The binder covers a stretch of dihydrofolate reductase where helices and flexible loops surround a cleft lined in part by strands. This enzyme, here from Bacteroidota, reduces dihydrofolate to tetrahydrofolate.

Target sequence: MKVTVIANISANGRILIADNPHHQLPPEAMEFYVQFVRQVGNIVIGLKTFENFLKFPKEVKELFKGVEIIILSDKPYTVDGYKTVSSPEEAVEYMSGKDVQEIAIGGGAGTFNAFIDKDLVTDIYFNVNPIITGAGAILGNNSELHSKFKYKEQILKNGFVQLHLAKEGIKTNL

Starting design, a 71-residue helical minibinder: FTEEEIKEIKKEAYEFLVELSYSNYDSDKADRKIDTIVDLLDSGDYKKLAEFLKENRNDEEAKEFFKEVLN

This is the structural model for those sequences.
């Protein structure tokens, strides 16, 4: 099973946000995100991100029609029609019980790092933007983790380089 | 605004909402922008929505559109 993170980063590895007054995120980065999630058919997001999704107009929710949204929360949380998991391992276990080939990890940064820090991420798409900044979160907060990836693909797009990395030497089957 | 102009304002708002949720940076500032956009869409106040998007969305193509529409 693939566990895939998609992140926009600066050239020096900081997570970039759309609400950045110093840098415009390229439109192709957002287009890739939406199309990838729709193709995979699922996404794991944090509780706060899910609460914002609930506020969105019908037209925005329709972009994710047919996508299973899984909520990662360490607090009790129940909403009819949505699966809540309390850990990254529970998300992987839940999806392994369903004939699913890939899990998309949607964020925020805390959700990314929950999966990265447990060495559960198998694939990463980095949209590398040509800026250097001291702002933004860093991916990976576990100083004991040393995980190696191979470059599967690199593509120059309009305004960024997209890198696809796959985990090297998988020790267990996913 | 014409019907087509309202449709474009809404399209830009929807795109910005997805971008704000996707950006993967938890911030009270981004949450407030989401709330503002949702409230303006619900109220149908497209002039204020266009003004808000012009000031807050960092997209050169969108900025050019809003300069024209708000004239």
């Amino acid at each position: 099973m693939k566990v895939t993170v998609i992140a926009n980063i600066s050239a020096n590895g900081r997570i970039l946000i759309a609400d950045n007054p110093h840098h415009q995120l390229p439109p192709e980065a957002m287009e890739f995100y939406v199309q990838f999630v729709r193709q995979v058919g699922n996404i794991v997001i944090g509780l706060k991100t899910f609460e914002n999704f609930l506020k969105f107009p019908k037209e925005v929710k329709e972009l994710f029609k047919g996508v299973e949204i899984i909520i990662l929360s360490d607090k009790p949380y129940t909403v009819d029609g949505y699966k809540t998991v309390s850990s990254p391992e529970e998300a992987v276990e839940y999806m392994s019980g369903k004939d699913v080939q890939e899990i998309a990890i949607g964020g925020g940064a805390g959700t990314f790092n929950a999966f990265i820090d447990k060495d559960l991420v198998t694939d990463i798409y980095f949209n590398v933007n040509p800026i250097i900044t001291g702002a933004g979160a860093i991916l990976g907060n576990n100083s004991e983790l040393h995980s190696k990836f191979k470059y599967k693909e690199q593509i120059l797009k309009n305004g960024f380089v997209q890198l696809h990395l796959a985990k090297e030497g998988i020790k267990t089957n996913l | 605004f014409t019907e087509e102009e309202i449709k474009e304002i809404k399209k830009e708002a929807y795109e910005f909402l997805v971008e704000l949720s996707y950006s993967n940076y938890d911030s009270d500032k981004a949450d407030r922008k989401i709330d503002t956009i949702v409230d303006l869409l619900d109220s149908g106040d497209y002039k204020k929505l266009a003004e808000f998007l012009k000031e807050n969305r960092n997209d050169e193509e969108a900025k050019e559109f809003f300069k024209e529409v708000l004239n």

All structures and outcomes here are model predictions, and experiments could show something different.

The binder's first helix lies against target Met30, Phe56 and Pro57. A loop then crosses target Ile17 and leads into the second helix, which faces target Asp19, Lys48, Asn52 and Lys55. Each step mutates the current lead, the best design so far, and mutations always refer to the binder.

## Step 1: Positions 17, 22, 23 and 59

The variant is p.Leu17Asp/p.Tyr22Phe/p.Ser23Thr/p.Asp59Glu. Leu17 rests on target Phe56 and Pro57, while Tyr22 meets target Tyr33 and hydrogen-bonds to target Asn8. Ser23 touches target Ile17, and Asp59 hydrogen-bonds to target Gln24.

The change seems to hurt predicted binding badly, and no reliable complex emerges. A carboxylate against a nonpolar patch makes Asp17 a suspect, but the mutations cannot be judged separately.

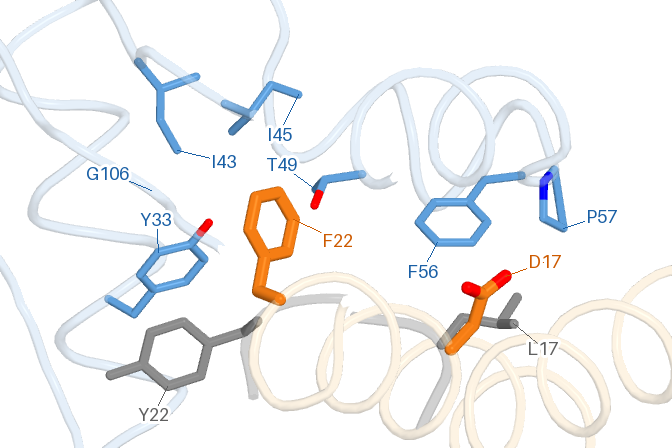
The p.Tyr22Phe/p.Leu17Asp mutations laid onto the earlier pose near target Tyr33, Phe56 and Pro57, with old side chains gray, new ones orange and target residues blue. Only one of the repeated predictions is pictured each time, with dashes for its possible hydrogen bonds; the text follows the consensus of the predictions, so the two can differ.

## Step 2: Position 17

Here p.Leu17Pro alone replaces the first-helix leucine that covers target Phe56 and Pro57.

In this variant, predicted recognition of the target is far poorer, with no trustworthy placement. Proline lacks both leucine's reach and the backbone NH a helix needs, so it probably disturbs the contact and the helix together.

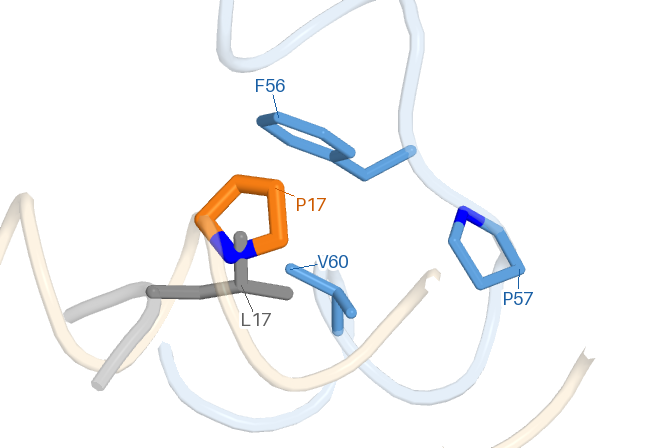
The p.Leu17Pro mutation beside target Phe56, Pro57 and Val60.

## Step 3: Positions 17, 29, 38 and 60

In p.Leu17Trp/p.Lys29Arg/p.Val38Asn/p.Glu60Gln, the same leucine changes along with Val38, which leans on target Lys55. Lys29 and Glu60 only graze target Asp19 and Gln24, respectively.

Against the current lead, predicted binding is much weaker, and the pose is unresolved. Tryptophan may be too bulky here, though the other mutations could be responsible. Failures with charged, helix-breaking and large replacements are consistent with a site that suits leucine's shape.

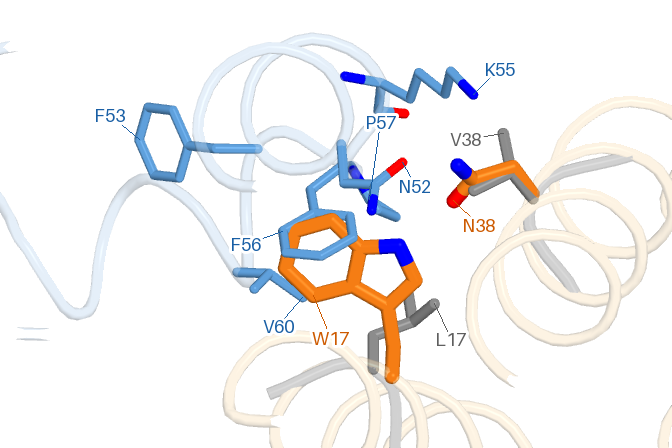
The p.Leu17Trp/p.Val38Asn mutations laid onto the earlier pose near target Lys55, Phe56 and Pro57.

## Step 4: Positions 21, 22, 26 and 31

The variant is p.Ser21Ala/p.Tyr22Phe/p.Asp26Glu/p.Asp31Ser. Ser21 touches target Phe56, Tyr22 contacts target Asn8 and Tyr33, and Asp26 has no lasting partner. Asp31 forms a salt bridge with target Lys48 and a hydrogen bond with target Asn52.

The change seems to help predicted binding, and all these mutations enter the current lead. Phe22 gives up the bond to target Asn8 and settles among target Tyr33, Ile43, Ile45, Thr49, Phe53, Phe56 and Phe64. Glu26 reaches target Lys48 and Gly108 and hydrogen-bonds to target Thr49. Ala21 stays on target Phe56, Ser31 keeps the bond to target Asn52, and binder Asp28 takes over the salt bridge.

Removing a hydroxyl plausibly lets the ring enter a largely nonpolar pocket, while the longer acid reaches polar partners. Neither is isolated as the cause. Phe22 also appears in step 1, so it cannot compensate for every accompanying change.

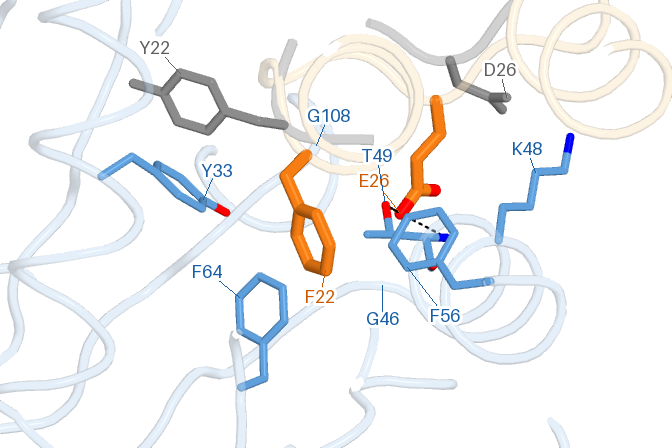
The p.Tyr22Phe/p.Asp26Glu mutations among target Tyr33, Lys48, Thr49, Phe56, Phe64 and Gly108.

## Step 5: Positions 16, 22, 26 and 35

Next comes p.Phe16Leu/p.Phe22Tyr/p.Glu26Ala/p.Asp35Gly. Phe16 brushes target Asp19, Phe22 fills the nonpolar pocket, Glu26 bonds to target Thr49, and Asp35 pairs with target Lys55.

Predicted recognition is far poorer in this variant, which finds no dependable pose. The restored hydroxyl, the missing acids and a helix-loosening glycine could each contribute.

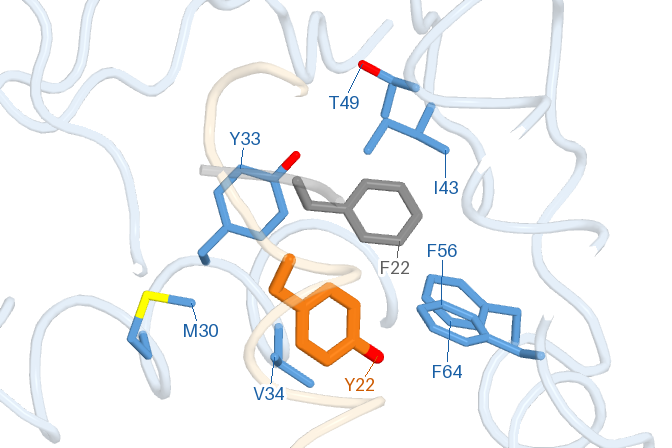
The p.Phe22Tyr mutation near target Tyr33, Ile43, Phe56 and Phe64.

## Step 6: Positions 16, 18, 20 and 38

The variant is p.Phe16Asn/p.Val18Met/p.Leu20Tyr/p.Val38Tyr. Val18 sits against target Met30 and Leu20 against target Asp19. Phe16 and Val38 make only glancing contact with target Asp19 and Lys55, respectively.

Compared with the current lead, modelled binding is much weaker, and the binder cannot be placed with confidence. Larger side chains may crowd the interface, or losing Phe16 may unsettle the fold, but no contacts are available to decide.

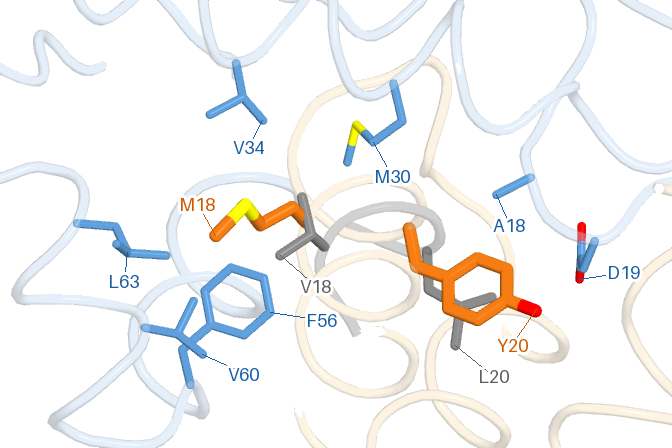
The p.Val18Met/p.Leu20Tyr mutations near target Ala18, Asp19 and Met30.

## Step 7: Position 24

The mutation p.Asn24Gly removes a loop side chain that touches target Ile15 and Phe112. The backbone of Asn24 hydrogen-bonds to that of target Ala109.

The change seems to help predicted binding, and Gly24 joins the current lead. Glycine itself only skims target Leu16, Ile17, Ala18 and Gly108, but its neighbors rearrange. Binder Tyr25 gains a backbone hydrogen bond with target Leu16. Binder Ser23 leaves target Ile17 for target Met30 and gains a backbone hydrogen bond to target Asn8. Glycine's small size and flexibility probably let the loop seat better.

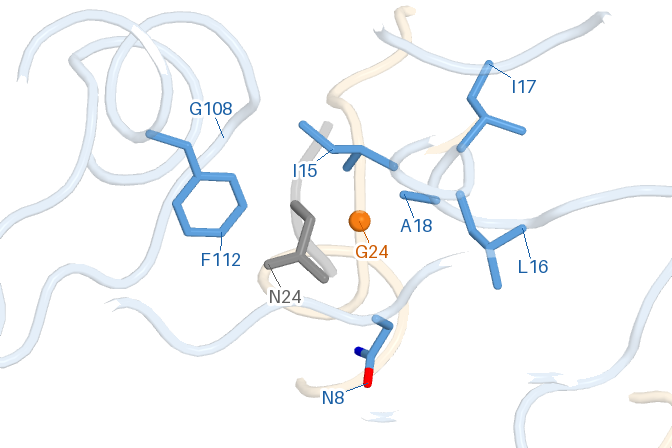
The p.Asn24Gly mutation near target Ile15, Leu16, Ile17, Gly108 and Phe112.

## Step 8: Positions 21, 27, 35 and 38

In p.Ala21Ser/p.Ser27Ala/p.Asp35Asn/p.Val38Leu, every swap is chemically modest. Ala21 touches target Phe56, Ser27 touches target Ile17, and Asp35 pairs with target Lys55. Val38 lightly brushes target Lys55 and Pro57.

Predicted recognition is nevertheless far poorer, with no credible pose. Neutralizing Asp35 and returning a hydroxyl beside target Phe56 are possible costs, although the starting design accommodates Ser21.

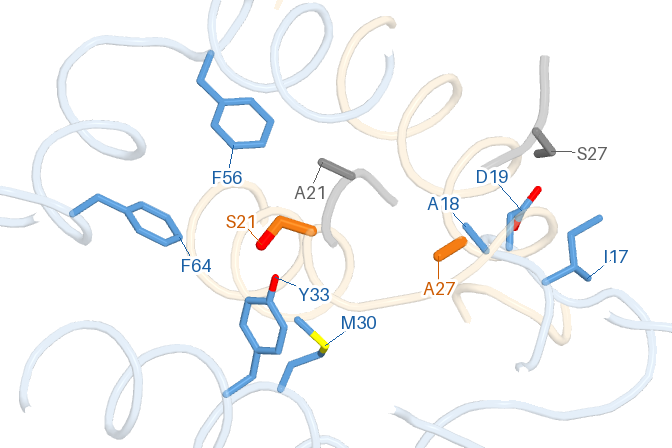
The p.Ala21Ser/p.Ser27Ala mutations laid onto the earlier pose near target Ile17 and Phe56.

## Step 9: Positions 19, 20, 22 and 26

The variant is p.Glu19Val/p.Leu20Trp/p.Phe22Met/p.Glu26Arg. Glu19 hydrogen-bonds to target Gln24, and Leu20 rests on target Asp19. Phe22 occupies the pocket, while Glu26 bonds to target Thr49 and the backbone of target Gly108.

Against the current lead, predicted binding is much weaker. Val19 touches target Leu25 and Met30, and Trp20 touches target Ala18. Met22 retains only target Tyr33 and Phe64, and Arg26 bonds to the backbone of target Lys48 instead of the former partners. Binder Ser23 and Tyr25 also lose backbone bonds. Poorer pocket filling and a positive charge beside a lysine are plausible causes, neither tested alone.

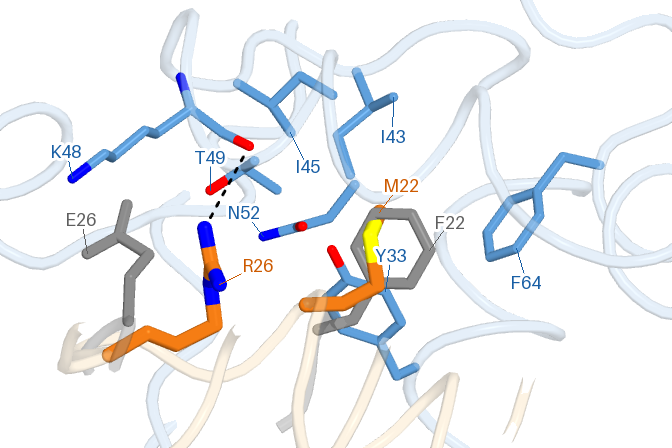
The p.Phe22Met/p.Glu26Arg mutations near target Tyr33, Lys48, Thr49 and Phe64.

## Step 10: Positions 14, 21, 22 and 34

Here the mutations are p.Tyr14Phe/p.Ala21Tyr/p.Phe22Tyr/p.Ile34Val. Tyr14 covers target Pro57, Glu59 and Val60. Ala21 meets target Phe56 next to the pocket holding Phe22, and Ile34 lies on target Asn52 and Lys55.

The change seems to hurt predicted binding severely. Phe14 and Val34 keep their partners, with Val34 also reaching target Phe56. Tyr21 takes over the pocket, and Tyr22 moves toward target Leu25, Ala29 and Met30. The loop loses its backbone bonds to target Asn8 and Leu16. Filling the pocket from the neighboring position may pull that loop out of register.

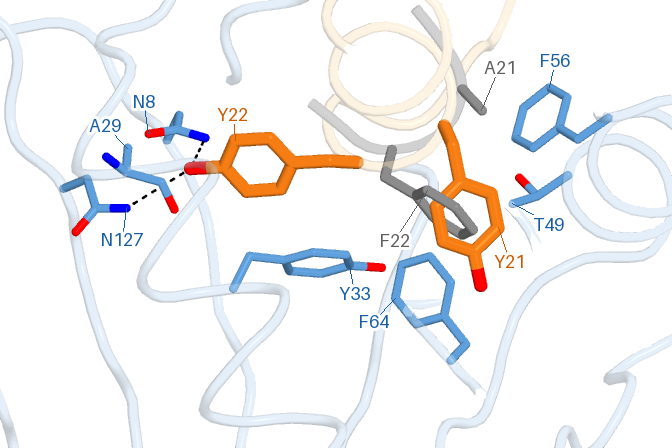
The p.Phe22Tyr/p.Ala21Tyr mutations near target Ala29, Tyr33, Phe56 and Phe64.

## Step 11: Position 59

The mutation p.Asp59Glu lengthens a loop acid that now only grazes target Gln24.

In this variant, predicted recognition is poorer. Glu59 reaches target Pro27, and binder Asn58 and Gly24 gain hydrogen bonds. However, binder Ser23 and Tyr25 lose their backbone bonds to target Asn8 and Ala18. These losses may outweigh the gains, though the contacts do not explain how a distant mutation causes them.

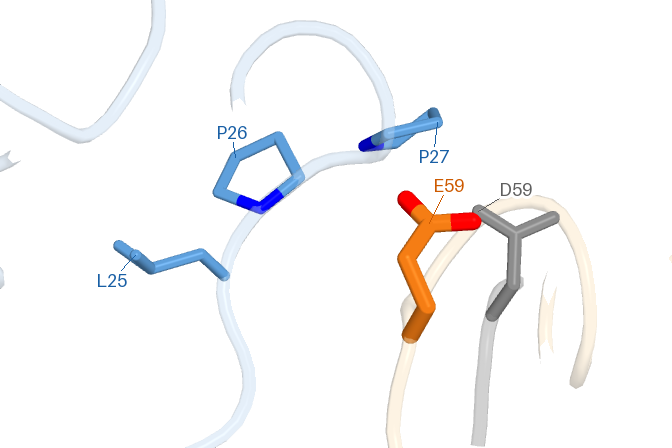
The p.Asp59Glu mutation beside target Leu25, Pro26 and Pro27.

## Step 12: Position 29

With p.Lys29Glu, the charge reverses on a second-helix residue in marginal contact with target Asp19.

Relative to the current lead, predicted binding is weaker. Glu29 puts a negative charge close to target Asp19, so repulsion is a likely reason. The binder loop also shifts, trading its backbone bonds with target Asn8 and Leu16 for others with target Ala109 and Thr49.

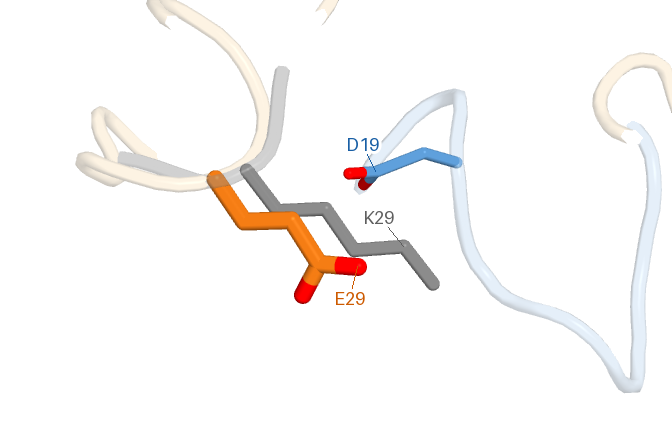
The p.Lys29Glu mutation beside target Asp19.

## Step 13: Position 48

The mutation p.Lys48Ser shortens a residue in the binder's third helix that has no persistent contact with the target.

The change seems to do essentially nothing to predicted binding, and it is not carried forward. Ser48 is likewise clear of the target, which probably explains the tolerance.

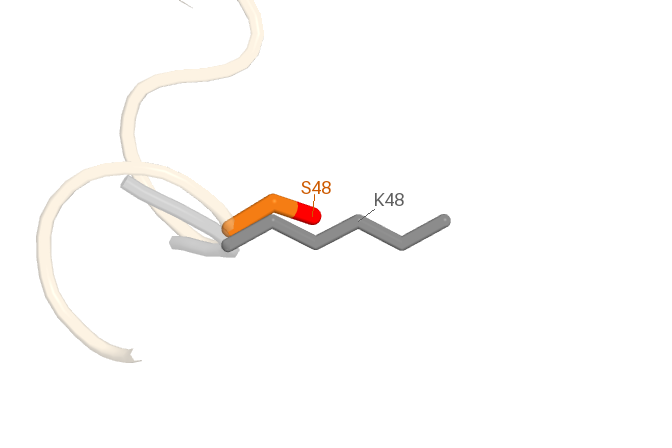
The p.Lys48Ser mutation, with no target residue near enough to draw.

## Step 14: Position 57

In p.Arg57Met, a loop residue with no regular target partner loses its charge.

Predicted recognition remains about the same, and the current lead keeps arginine. Met57 also stays off the target. Binder Asn58 gains a hydrogen bond to the backbone of target Asn20, without evident benefit.

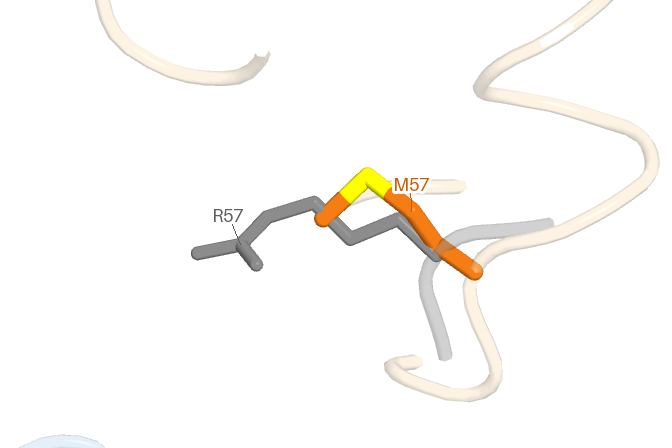
The p.Arg57Met mutation, with no target residue within drawing range.

## Step 15: Position 23

The mutation p.Ser23Asn enlarges the loop residue that touches target Met30 and makes a backbone hydrogen bond to target Asn8.

Against the current lead, modelled binding is weaker. Asn23 hydrogen-bonds to target Asn8 and Ala18 and touches target Leu25. Meanwhile binder Tyr25 loses its backbone bonds with target Leu16 and Ala18, and binder Ser27 leaves target Ile17. The larger residue appears to gain its contacts at its neighbors' expense.

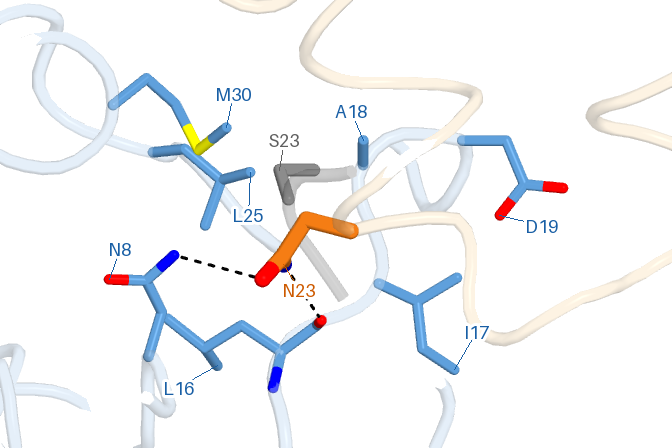
The p.Ser23Asn mutation among target Asn8, Leu16, Ala18, Leu25 and Met30.

## Step 16: Position 33

With p.Lys33Arg, a different positive side chain replaces the lysine that forms a salt bridge with target Asp19.

The change seems to hurt predicted binding. Arg33 still touches target Asp19, but the salt bridge is gone and the loop shifts much as in step 12. Charge alone appears insufficient, perhaps because arginine's broader head fits this spot less well.

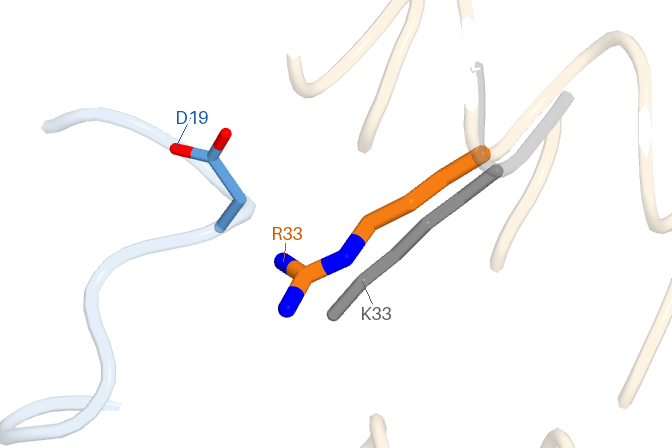
The p.Lys33Arg mutation beside target Asp19.

## Step 17: Position 26

The mutation p.Glu26Trp replaces the acid that lies against target Lys48 and hydrogen-bonds to target Thr49 and the backbone of target Gly108.

In this variant, predicted recognition is far poorer. Trp26 keeps only the contact with target Lys48. Binder Asp28 loses its salt bridge to that lysine, and binder Tyr25 and Ser27 lose contacts with target Ala18 and Ile17. This isolated change suggests that the site wants a slender hydrogen-bond acceptor with enough reach, consistent with the earlier aspartate, alanine and arginine variants.

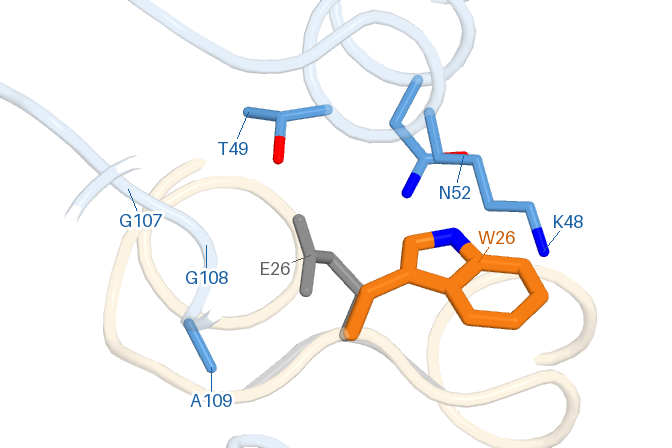
The p.Glu26Trp mutation near target Lys48, Thr49 and Gly108.

## What the predictions favor

The best design is the lead from step 7, carrying p.Ser21Ala/p.Tyr22Phe/p.Asn24Gly/p.Asp26Glu/p.Asp31Ser. It is predicted to bind far better than the start, with a confidently modelled interface.

Its sequence: FTEEEIKEIKKEAYEFLVELAFSGYESDKASRKIDTIVDLLDSGDYKKLAEFLKENRNDEEAKEFFKEVLN

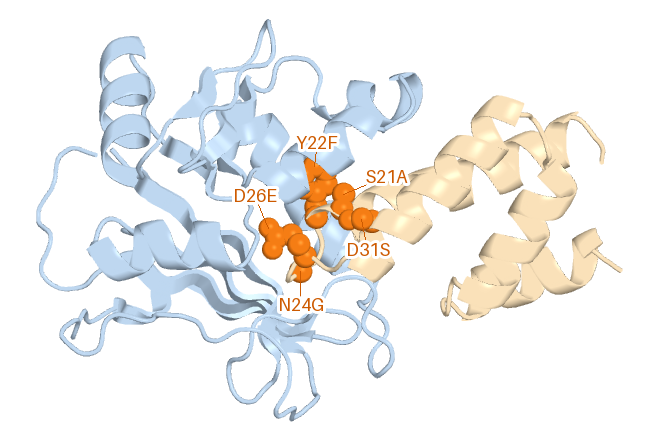
The whole final complex, with the target pale blue, the binder pale orange and side chains that differ from the start as orange spheres.

On the binder's first helix, the predictions favor nonpolar side chains of the right size. Leu17 and Ala21 cover target Phe56, with Tyr14 alongside on target Pro57 and Val60. Phe22 fills the pocket bounded by target Tyr33, Ile45, Phe53 and Phe64. The preferences at positions 21 and 22 rest only on combined mutations, and Tyr14 is never varied alone.

In the binder loop, they favor small Ser23 and Gly24, which appear to let the backbone bond to target Asn8, Leu16 and Ala18. Glu26 supplies an acceptor for target Thr49 and Gly108. The second helix complements the target's polar rim, with Lys33 and Lys29 toward target Asp19, Asp28 and Asp35 toward target Lys48 and Lys55, and Ser31 toward target Asn52.

The predictions argue against proline at binder position 17, larger residues at 23 and 24, tryptophan at 26 and an acid at 29. Even conservative swaps at 33 and 59 carry a predicted cost, while binder positions 48 and 57 tolerate the substitutions tried. Above all, they disfavor new contacts that come at the price of the loop's backbone hydrogen bonds to target Asn8, Leu16 and Ala18.